Target, a HigA-family addiction module antidote protein from Enterobacterales: MTKHNPPHAGEIIADIMEDLDIGIRELARALAVAPSSASHMVAGLTSITPEMAIKLSAVLGSTPAMWLRIQAAYDLDRAEKAVDLSVLNSRYKPEPL

Starting antibody Fv: VH: EVQLVESGGGLVQPGGSLRLSCAASGYAFDPNPLNWVRQAPGKGLEWVGWIGIGTGRPTYAADFKRRFTFSLDTSKSTAYLQMNSLRAEDTAVYYCAKYVPIDPPRNIYEIVWGQGTLVTVSS VL: DIQLTQSPSSLSASVGDRVTITCSASQDVDNDLNWYQQKPGKAPKVLIYFADNLSSGVPSRFSGSGSGTDFTLTISSLQPEDFATYYCQQVLELPYTFGQGTKVEIK

Predicted complex (target, then binder):
Amino acid sequence: MTKHNPPHAGEIIADIMEDLDIGIRELARALAVAPSSASHMVAGLTSITPEMAIKLSAVLGSTPAMWLRIQAAYDLDRAEKAVDLSVLNSRYKPEPL
Amino acid sequence: EVQLVESGGGLVQPGGSLRLSCAASGYAFDPNPLNWVRQAPGKGLEWVGWIGIGTGRPTYAADFKRRFTFSLDTSKSTAYLQMNSLRAEDTAVYYCAKYVPIDPPRNIYEIVWGQGTLVTVSS
Amino acid sequence: DIQLTQSPSSLSASVGDRVTITCSASQDVDNDLNWYQQKPGKAPKVLIYFADNLSSGVPSRFSGSGSGTDFTLTISSLQPEDFATYYCQQVLELPYTFGQGTKVEIK
């Protein structure tokens, strides 16, 4: 079941940063990225790449797969609001049992 | 098209309370932070804080932590700013603002602002 | 907190002039600096985001440059609709902060 309004990974990262009492520069150093890269991610402006998912797992915990699933849920929610299903051909979809 | 519309401003006495609304239409309630910014008459812009649309978790600038509360009603695509213990220096136009992704693979974004709502704190 | 200082605080210019506004940050903000235009009674409008990206629908006479601590907004040929107040904003660290503004007036 799709969650209502799934968060960008950046919102979750911001929550962890607040709990750890760290700022953008500290996070950027831990991830070995530029401060602006960390800032854009936390603001929800950039997608979590597989490389970043590995870094986030190593630095903040969880797994790379979990970080990627958070990103996919966010992306899917946005795409569902933009894609017009009424223009699609569903002739190949199996019938429900 | 994305739009933000503030409402709820008005005249209130010192010590009073007021709740502002920021109604979003189009894709404006996408899960990325919604910012509140204010501007006192004849003065510059001041960031009040933001609220994560997906998590509902607020972050406040230090001066506002005790008196201002952000909240959401996602079913109405609306963010709220509850202001308590208002002072004369809280007189300002209050804006909501957020990034709206236009073409993220090409790093094309829009920053959408509402038109603002005036809060006047005066005897 | 990161302080932003704009220069000049105000200027007078004629239609067709090249106008340059600077923004200096108290700390390195990488390229995380936005420029806004505000007309009286109106909300700010983004012109430039992340130092040098022109926002959609903004005329190409506007451009931004700089990184680190020193940033510039340039209007290559001033038009009548460009008389306004301009603000820079850093978006690297919370709390986000704004410059004091630069008022561009008709000469």
């Amino acid at each position: 079941m799709t969650k209502h309004n799934p968060p960008h990974a950046g919102e979750i990262i911001a929550d962890i940063m607040e709990d750890l009492d760290i700022g953008i520069r500290e996070l950027a150093r831990a991830l070995a990225v530029a401060p602006s890269s960390a800032s854009h991610m936390v603001a929800g402006l950039t997608s979590i790449t597989p490389e970043m998912a590995i870094k986030l797992s190593a630095v903040l915990g969880s797994t790379p797969a979990m970080w990627l699933r958070i990103q996919a849920a966010y992306d899917l929610d946005r795409a569902e609001k933009a894609v017009d299903l009424s223009v699609l051909n569903s002739r190949y979809k199996p019938e429900p049992l | 098209e994305v739009q933000l519309v503030e409402s709820g401003g008005g005249l209130v006495q010192p010590g009073g309370s007021l709740r502002l609304s920021c109604a979003a239409s189009g894709y404006a309630f996408d899960p990325n932070p919604l910012n509140w910014v204010r501007q006192a008459p004849g003065k510059g812009l001041e960031w009040v804080g933001w609220i994560g649309i997906g998590t509902g978790r607020p972050t406040y600038a230090a001066d506002f932590k005790r008196r201002f509360t952000f909240s959401l009603d996602t079913s109405k695509s609306t963010a709220y700013l509850q202001m308590n213990s208002l002072r004369a220096e809280d007189t300002a136009v209050y804006y909501c603002a957020k990034y709206v992704p236009i073409d993220p693979p090409r790093n094309i974004y829009e920053i959408v602002w509402g038109q603002g709502t005036l809060v006047t704190v005066s005897s | 907190d990161i302080q932003l200082t704009q220069s000049p605080s105000s200027l007078s210019a004629s239609v067709g002039d090249r106008v340059t506004i600077t923004c200096s940050a108290s700390q390195d903000v990488d390229n995380d600096l936005n420029w806004y235009q505000q007309k009286p009674g109106k909300a700010p409008k983004v012109l430039i985001y992340f130092a040098d990206n022109l926002s959609s629908g903004v005329p190409s006479r506007f451009s931004g440059s700089g990184s680190g601590t020193d940033f510039t907004l340039t209007i290559s040929s001033l038009q009548p609709e460009d008389f306004a107040t301009y603000y820079c904003q850093q978006v690297l660290e919370l709390p986000y902060t704004f410059g004091q503004g630069t008022k561009v007036e008709i000469k």

The site spans the target's N-terminal loop (Asn5 to His8), an acidic helix face (Glu11, Asp15, Glu18, Asp19), Ile24 and Arg25, the stretch from Ala34 to Thr46, and a helix bearing Tyr74, Arg78 and Lys81. Antibody residues carry H: for the heavy chain or L: for the light, and target residues have no prefix. Numbering is sequential along each chain.

All structures and outcomes here are computed, and none has been checked by experiment. Each variant is made from and compared with the template, the best design so far.

What happens when H:T59A and L:D32Q are made together?

Result: The variant underperforms greatly in silico. In the template, L:Asp32 hydrogen-bonds to Ser39 and His40, while H:Thr59 only grazes Glu18. A longer, neutral glutamine may upset those bonds, but the variant cannot be placed reliably on the target, and neither mutation can be blamed alone.

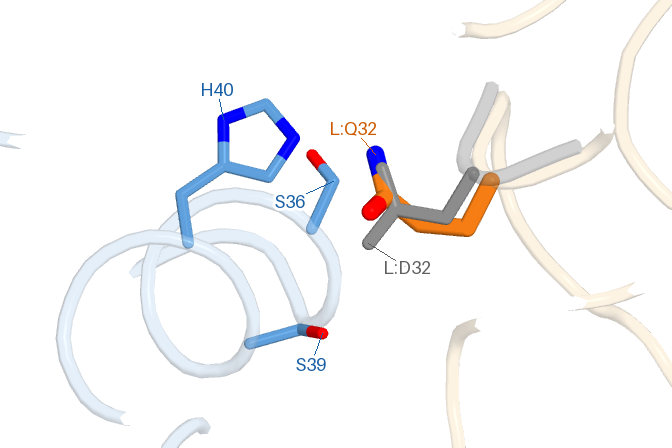
L:D32Q beside Ser36, Ser39 and His40, with the old side chain gray, the new one orange and target residues blue. These views use one predicted model apiece and draw its polar contacts as dashes; the text goes by what most predictions agree on, which may be fewer bonds.

How does H:D30N, which swaps an acid for its amide, fare?

Result: Predicted binding is essentially unchanged, and the template stays. H:Asp30 has a salt bridge to Arg78 and a hydrogen bond to Tyr74, and asparagine keeps neither. New hydrogen bonds from H:Tyr27 to Arg78 and from H:Asn32 to the Gly44 backbone may compensate.

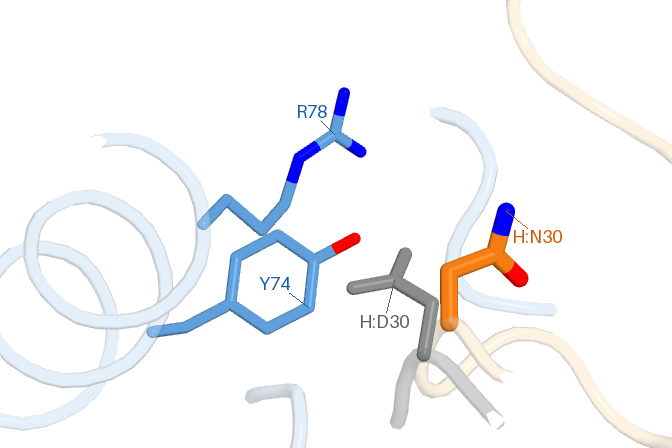
H:D30N with Tyr74 and Arg78.

What does H:G54K do in CDR-H2?

Result: The modelled interaction gets weaker. The glycine backbone hydrogen-bonds to Glu11, so a positive charge might seem welcome. Lysine may instead be hard to accommodate, although the variant yields no dependable complex to inspect.

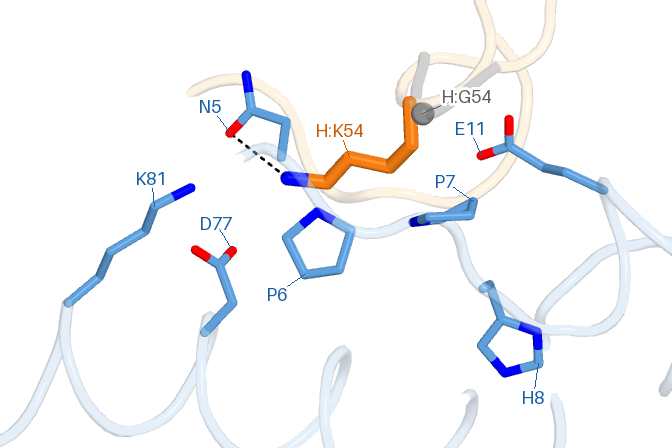
H:G54K with Asn5 to His8, Glu11, Asp77 and Lys81.

What follows from L:V29F in CDR-L1?

Result: The predicted effect is neutral, and valine is retained. Both residues merely brush Arg25, so the larger ring appears to add nothing to the interface.

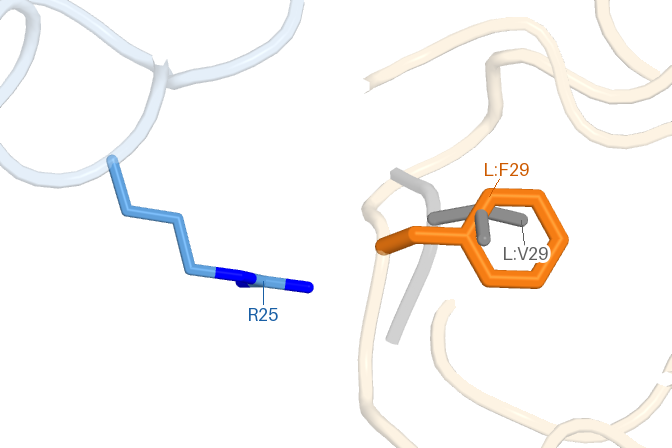
L:V29F near Arg25.

How does L:Y96R affect the design?

Result: This variant is predicted to bind more weakly. L:Tyr96 makes only marginal contact with Ala43, and the variant's placement is uncertain, so the contacts do not explain the loss.

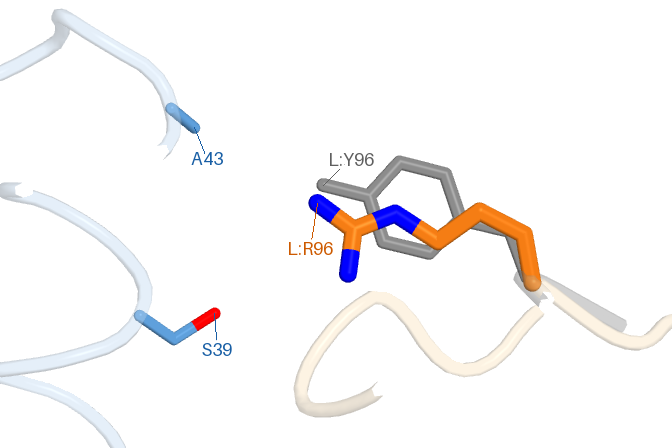
L:Y96R with Ser39 and Ala43.

What comes of pairing H:N32G with H:P101V?

Result: The modelled interface improves greatly, and this variant becomes the template. H:Asn32 scarcely reaches Glu11 and Ala43, and H:Pro101 scarcely reaches Arg78. Their replacements both form backbone hydrogen bonds, H:Gly32 to Glu11 and H:Val101 to Arg78. H:Asp30 also gains a salt bridge to Lys81, and H:Trp50 settles against Val42. Adding glycine and removing proline both free the backbone, which may let the loops fit more closely, but their contributions cannot be separated.

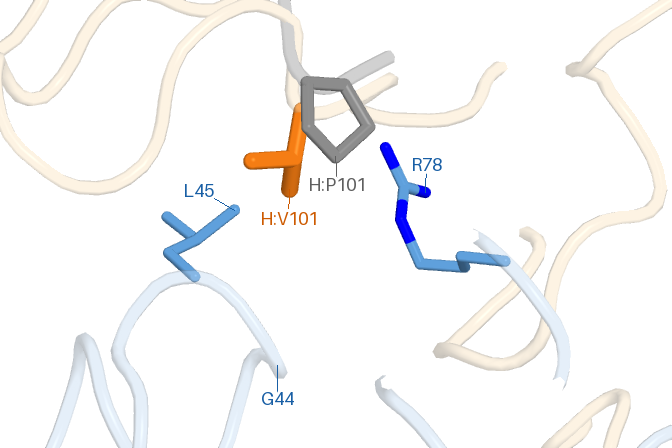
H:P101V with Gly44, Leu45 and Arg78.

What if the new glycine is replaced, in H:G32R?

Result: The predicted effect is strongly negative. Arginine hydrogen-bonds to Tyr74 and the Gly44 backbone, but gives up the bond to Glu11 and brings its positive charge close to Arg78. The H:Asp30 bridge to Lys81 disappears, as does H:Pro31 packing against Asn5 and Pro6. Repulsion and bulk probably outweigh the new bonds.

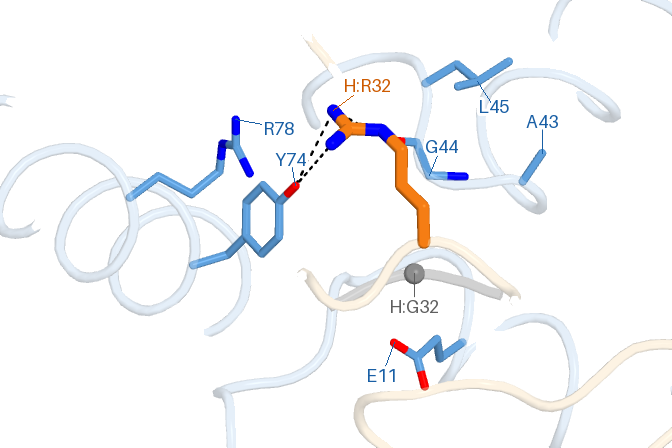
H:G32R among Glu11, Gly44, Tyr74 and Arg78.

How do H:G54R and L:V91L behave together?

Result: The modelled interface deteriorates sharply. Both positions keep their backbone hydrogen bonds, to Glu11 and Ser39 respectively, and arginine adds packing against Asn5, Pro7 and Glu11. However, H:Phe29 loses a backbone bond to Asn5, and H:Pro31 trades Asn5 and Pro6 for His8. Arginine may be displacing CDR-H1, though the leucine could share responsibility.

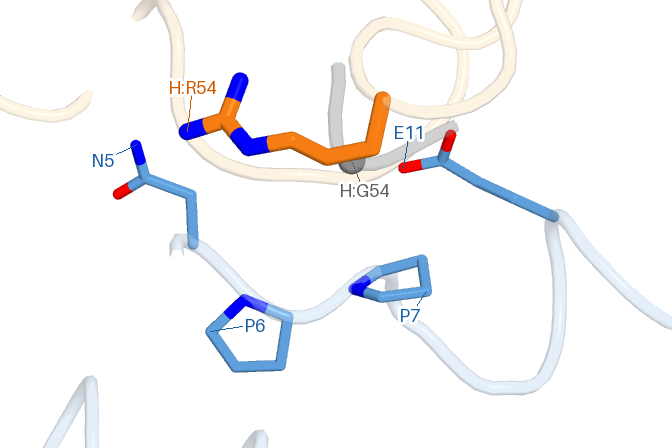
H:G54R with Asn5, Pro6, Pro7 and Glu11.

What is the effect of L:L92D in CDR-L3?

Result: The variant underperforms in silico. Leucine rests against Ile24 and Pro35 while its backbone bonds to Ser39, whereas aspartate hardly engages them. L:Asp32 also loses its bond to Ser39. Although L:Glu93 gains hydrogen bonds to the Ile24 and Arg25 backbones, a charged group seems a poor substitute for leucine on this nonpolar patch.

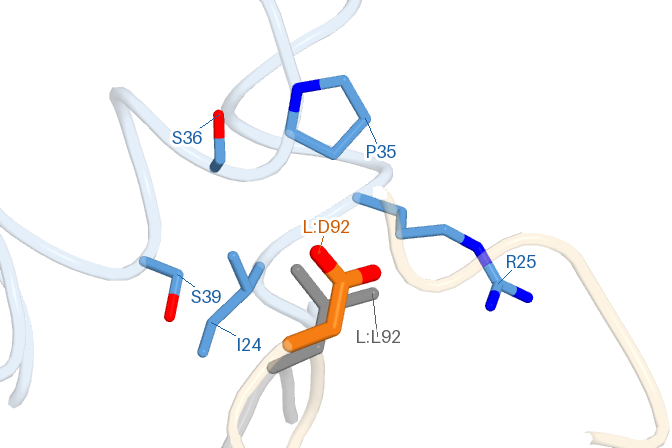
L:L92D with Ile24, Arg25, Pro35, Ser36 and Ser39.

How does H:G54N, a neutral polar substitution, compare?

Result: It is predicted to bind much more weakly. Asparagine keeps the backbone bond to Glu11, touches Pro7 and hydrogen-bonds to the Asn5 backbone. Meanwhile H:Phe29 loses its bond to Asn5, H:Pro31 leaves Pro6 and H:Trp50 leaves Val42. The local gains apparently come at the neighbors' expense.

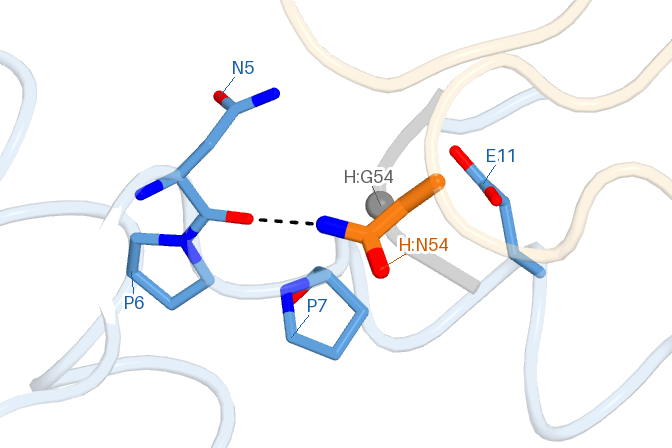
H:G54N beside Asn5, Pro6, Pro7 and Glu11.

What does adding a single methyl group, H:G54A, do?

Result: The predicted effect is negative. Alanine retains the Glu11 bond and meets Pro7, yet the same contacts of H:Phe29, H:Pro31 and H:Trp50 vanish as with asparagine. Since even alanine carries a cost, this position probably needs glycine's small size or its unusual range of backbone angles.

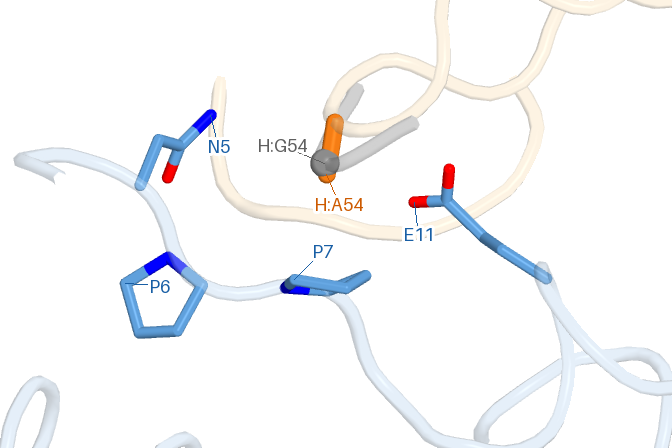
H:G54A near Asn5, Pro6, Pro7 and Glu11.

What happens with H:P33F in CDR-H1?

Result: The variant outperforms the template in silico and replaces it. Proline lies against Ala43 alone, while phenylalanine also reaches Gly10, Glu11 and Ala14. The target's small glycine and alanine residues plausibly leave room for a ring to lie against the helices. That seems to outweigh lost packing between H:Trp50 and Val42 and between L:Glu93 and Ile24.

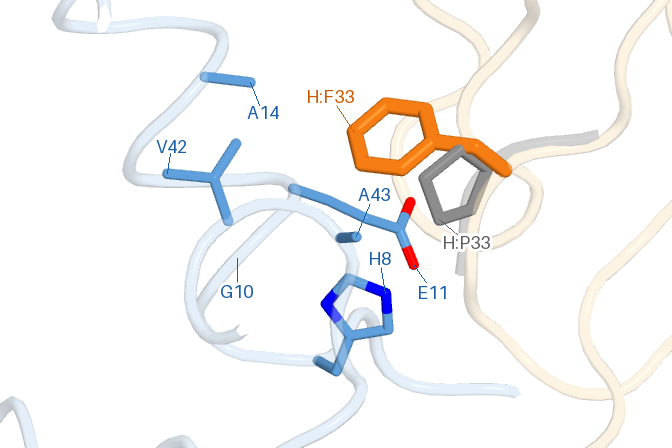
H:P33F with Gly10, Glu11, Ala14 and Ala43.

How does the design respond to L:D32S?

Result: The modelled interaction weakens. Aspartate sits against Ser36 and hydrogen-bonds to Ser39 and His40, but serine only skims Ser36 and His40. Though polar, it is probably too short to take over the carboxylate's bonds.

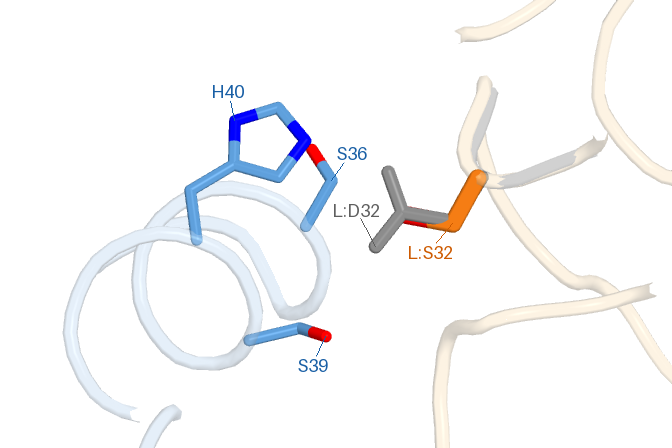
L:D32S with Ser36, Ser39 and His40.

What does H:P105E change in CDR-H3?

Result: The variant is predicted to bind more tightly and becomes the template. Neither residue makes a lasting contact with the target, so there is no direct explanation. Elsewhere, H:Val101 gains packing with Leu45 and H:Trp50 with Ala43, while H:Phe33 loses Ala14. Removing proline may let the loop settle differently.

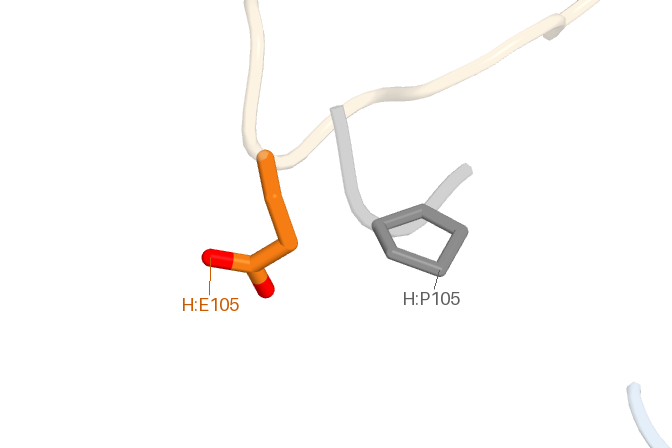
H:P105E, with no target residue close enough to be drawn.

What is the outcome of H:Y99D in the same loop?

Result: The modelled interface deteriorates severely, and the template stays. The tyrosine ring lies against Leu45, a hydrophobic partner that a short, charged aspartate would cover poorly. This remains an inference, because no trustworthy bound arrangement emerges for the variant.

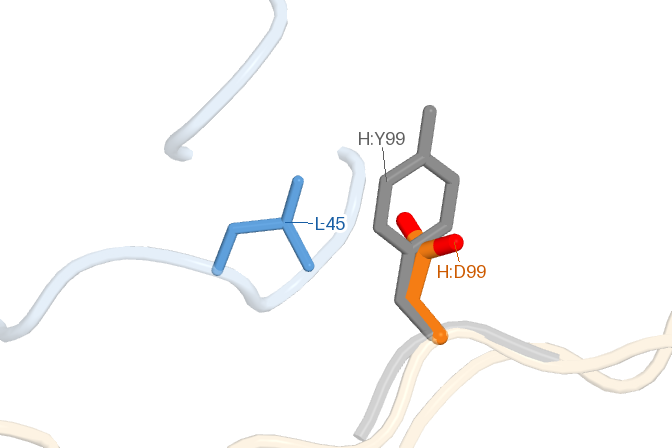
H:Y99D laid onto the template's pose, with Leu45.

The best design overall carries H:N32G, H:P33F, H:P101V and H:P105E, and far outperforms the start in silico: VH: EVQLVESGGGLVQPGGSLRLSCAASGYAFDPGFLNWVRQAPGKGLEWVGWIGIGTGRPTYAADFKRRFTFSLDTSKSTAYLQMNSLRAEDTAVYYCAKYVVIDPERNIYEIVWGQGTLVTVSS VL: DIQLTQSPSSLSASVGDRVTITCSASQDVDNDLNWYQQKPGKAPKVLIYFADNLSSGVPSRFSGSGSGTDFTLTISSLQPEDFATYYCQQVLELPYTFGQGTKVEIK

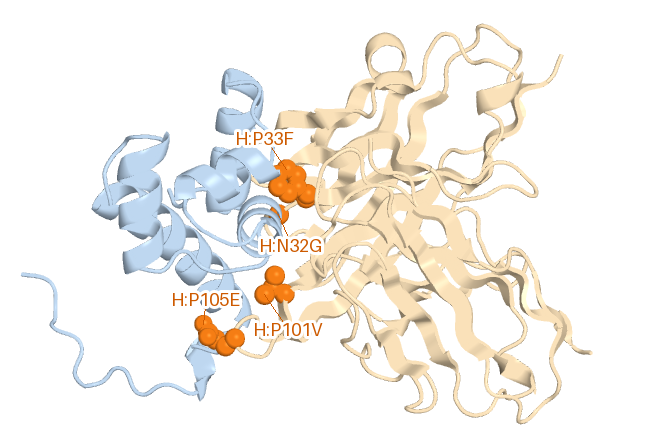
The final complex, with the target pale blue, the binder pale orange and side chains that differ from the start as orange spheres.

In this confidently modelled complex, the predictions favor a close backbone approach to Glu11, which hydrogen-bonds to H:Gly32 and to H:Ile53, H:Gly54 and H:Thr55. They favor glycine at H:32 and H:54, an aromatic ring at H:33, and a CDR-H3 with valine at H:101 and glutamate at H:105 in place of prolines, although the valine is never tested alone.

Nonpolar patches are best met in kind, with H:Tyr99, H:Val101, H:Tyr109 and L:Phe50 around Leu45, and L:Leu92 on Ile24 and Pro35. Aspartate is preferred at L:32, beside Ser36 and His40. Complementary charges complete the modelled interface: H:Arg57 faces Asp15, Glu18 and Asp19, L:Glu93 faces Arg25, and H:Asp30 faces Arg78 and Lys81. The first two are never varied, and the last tolerates asparagine in the starting design.

The predictions argue against adding a side chain at H:54, placing arginine at H:32 or L:96, shortening L:Asp32, or putting aspartate on the hydrophobic contacts at H:99 and L:92.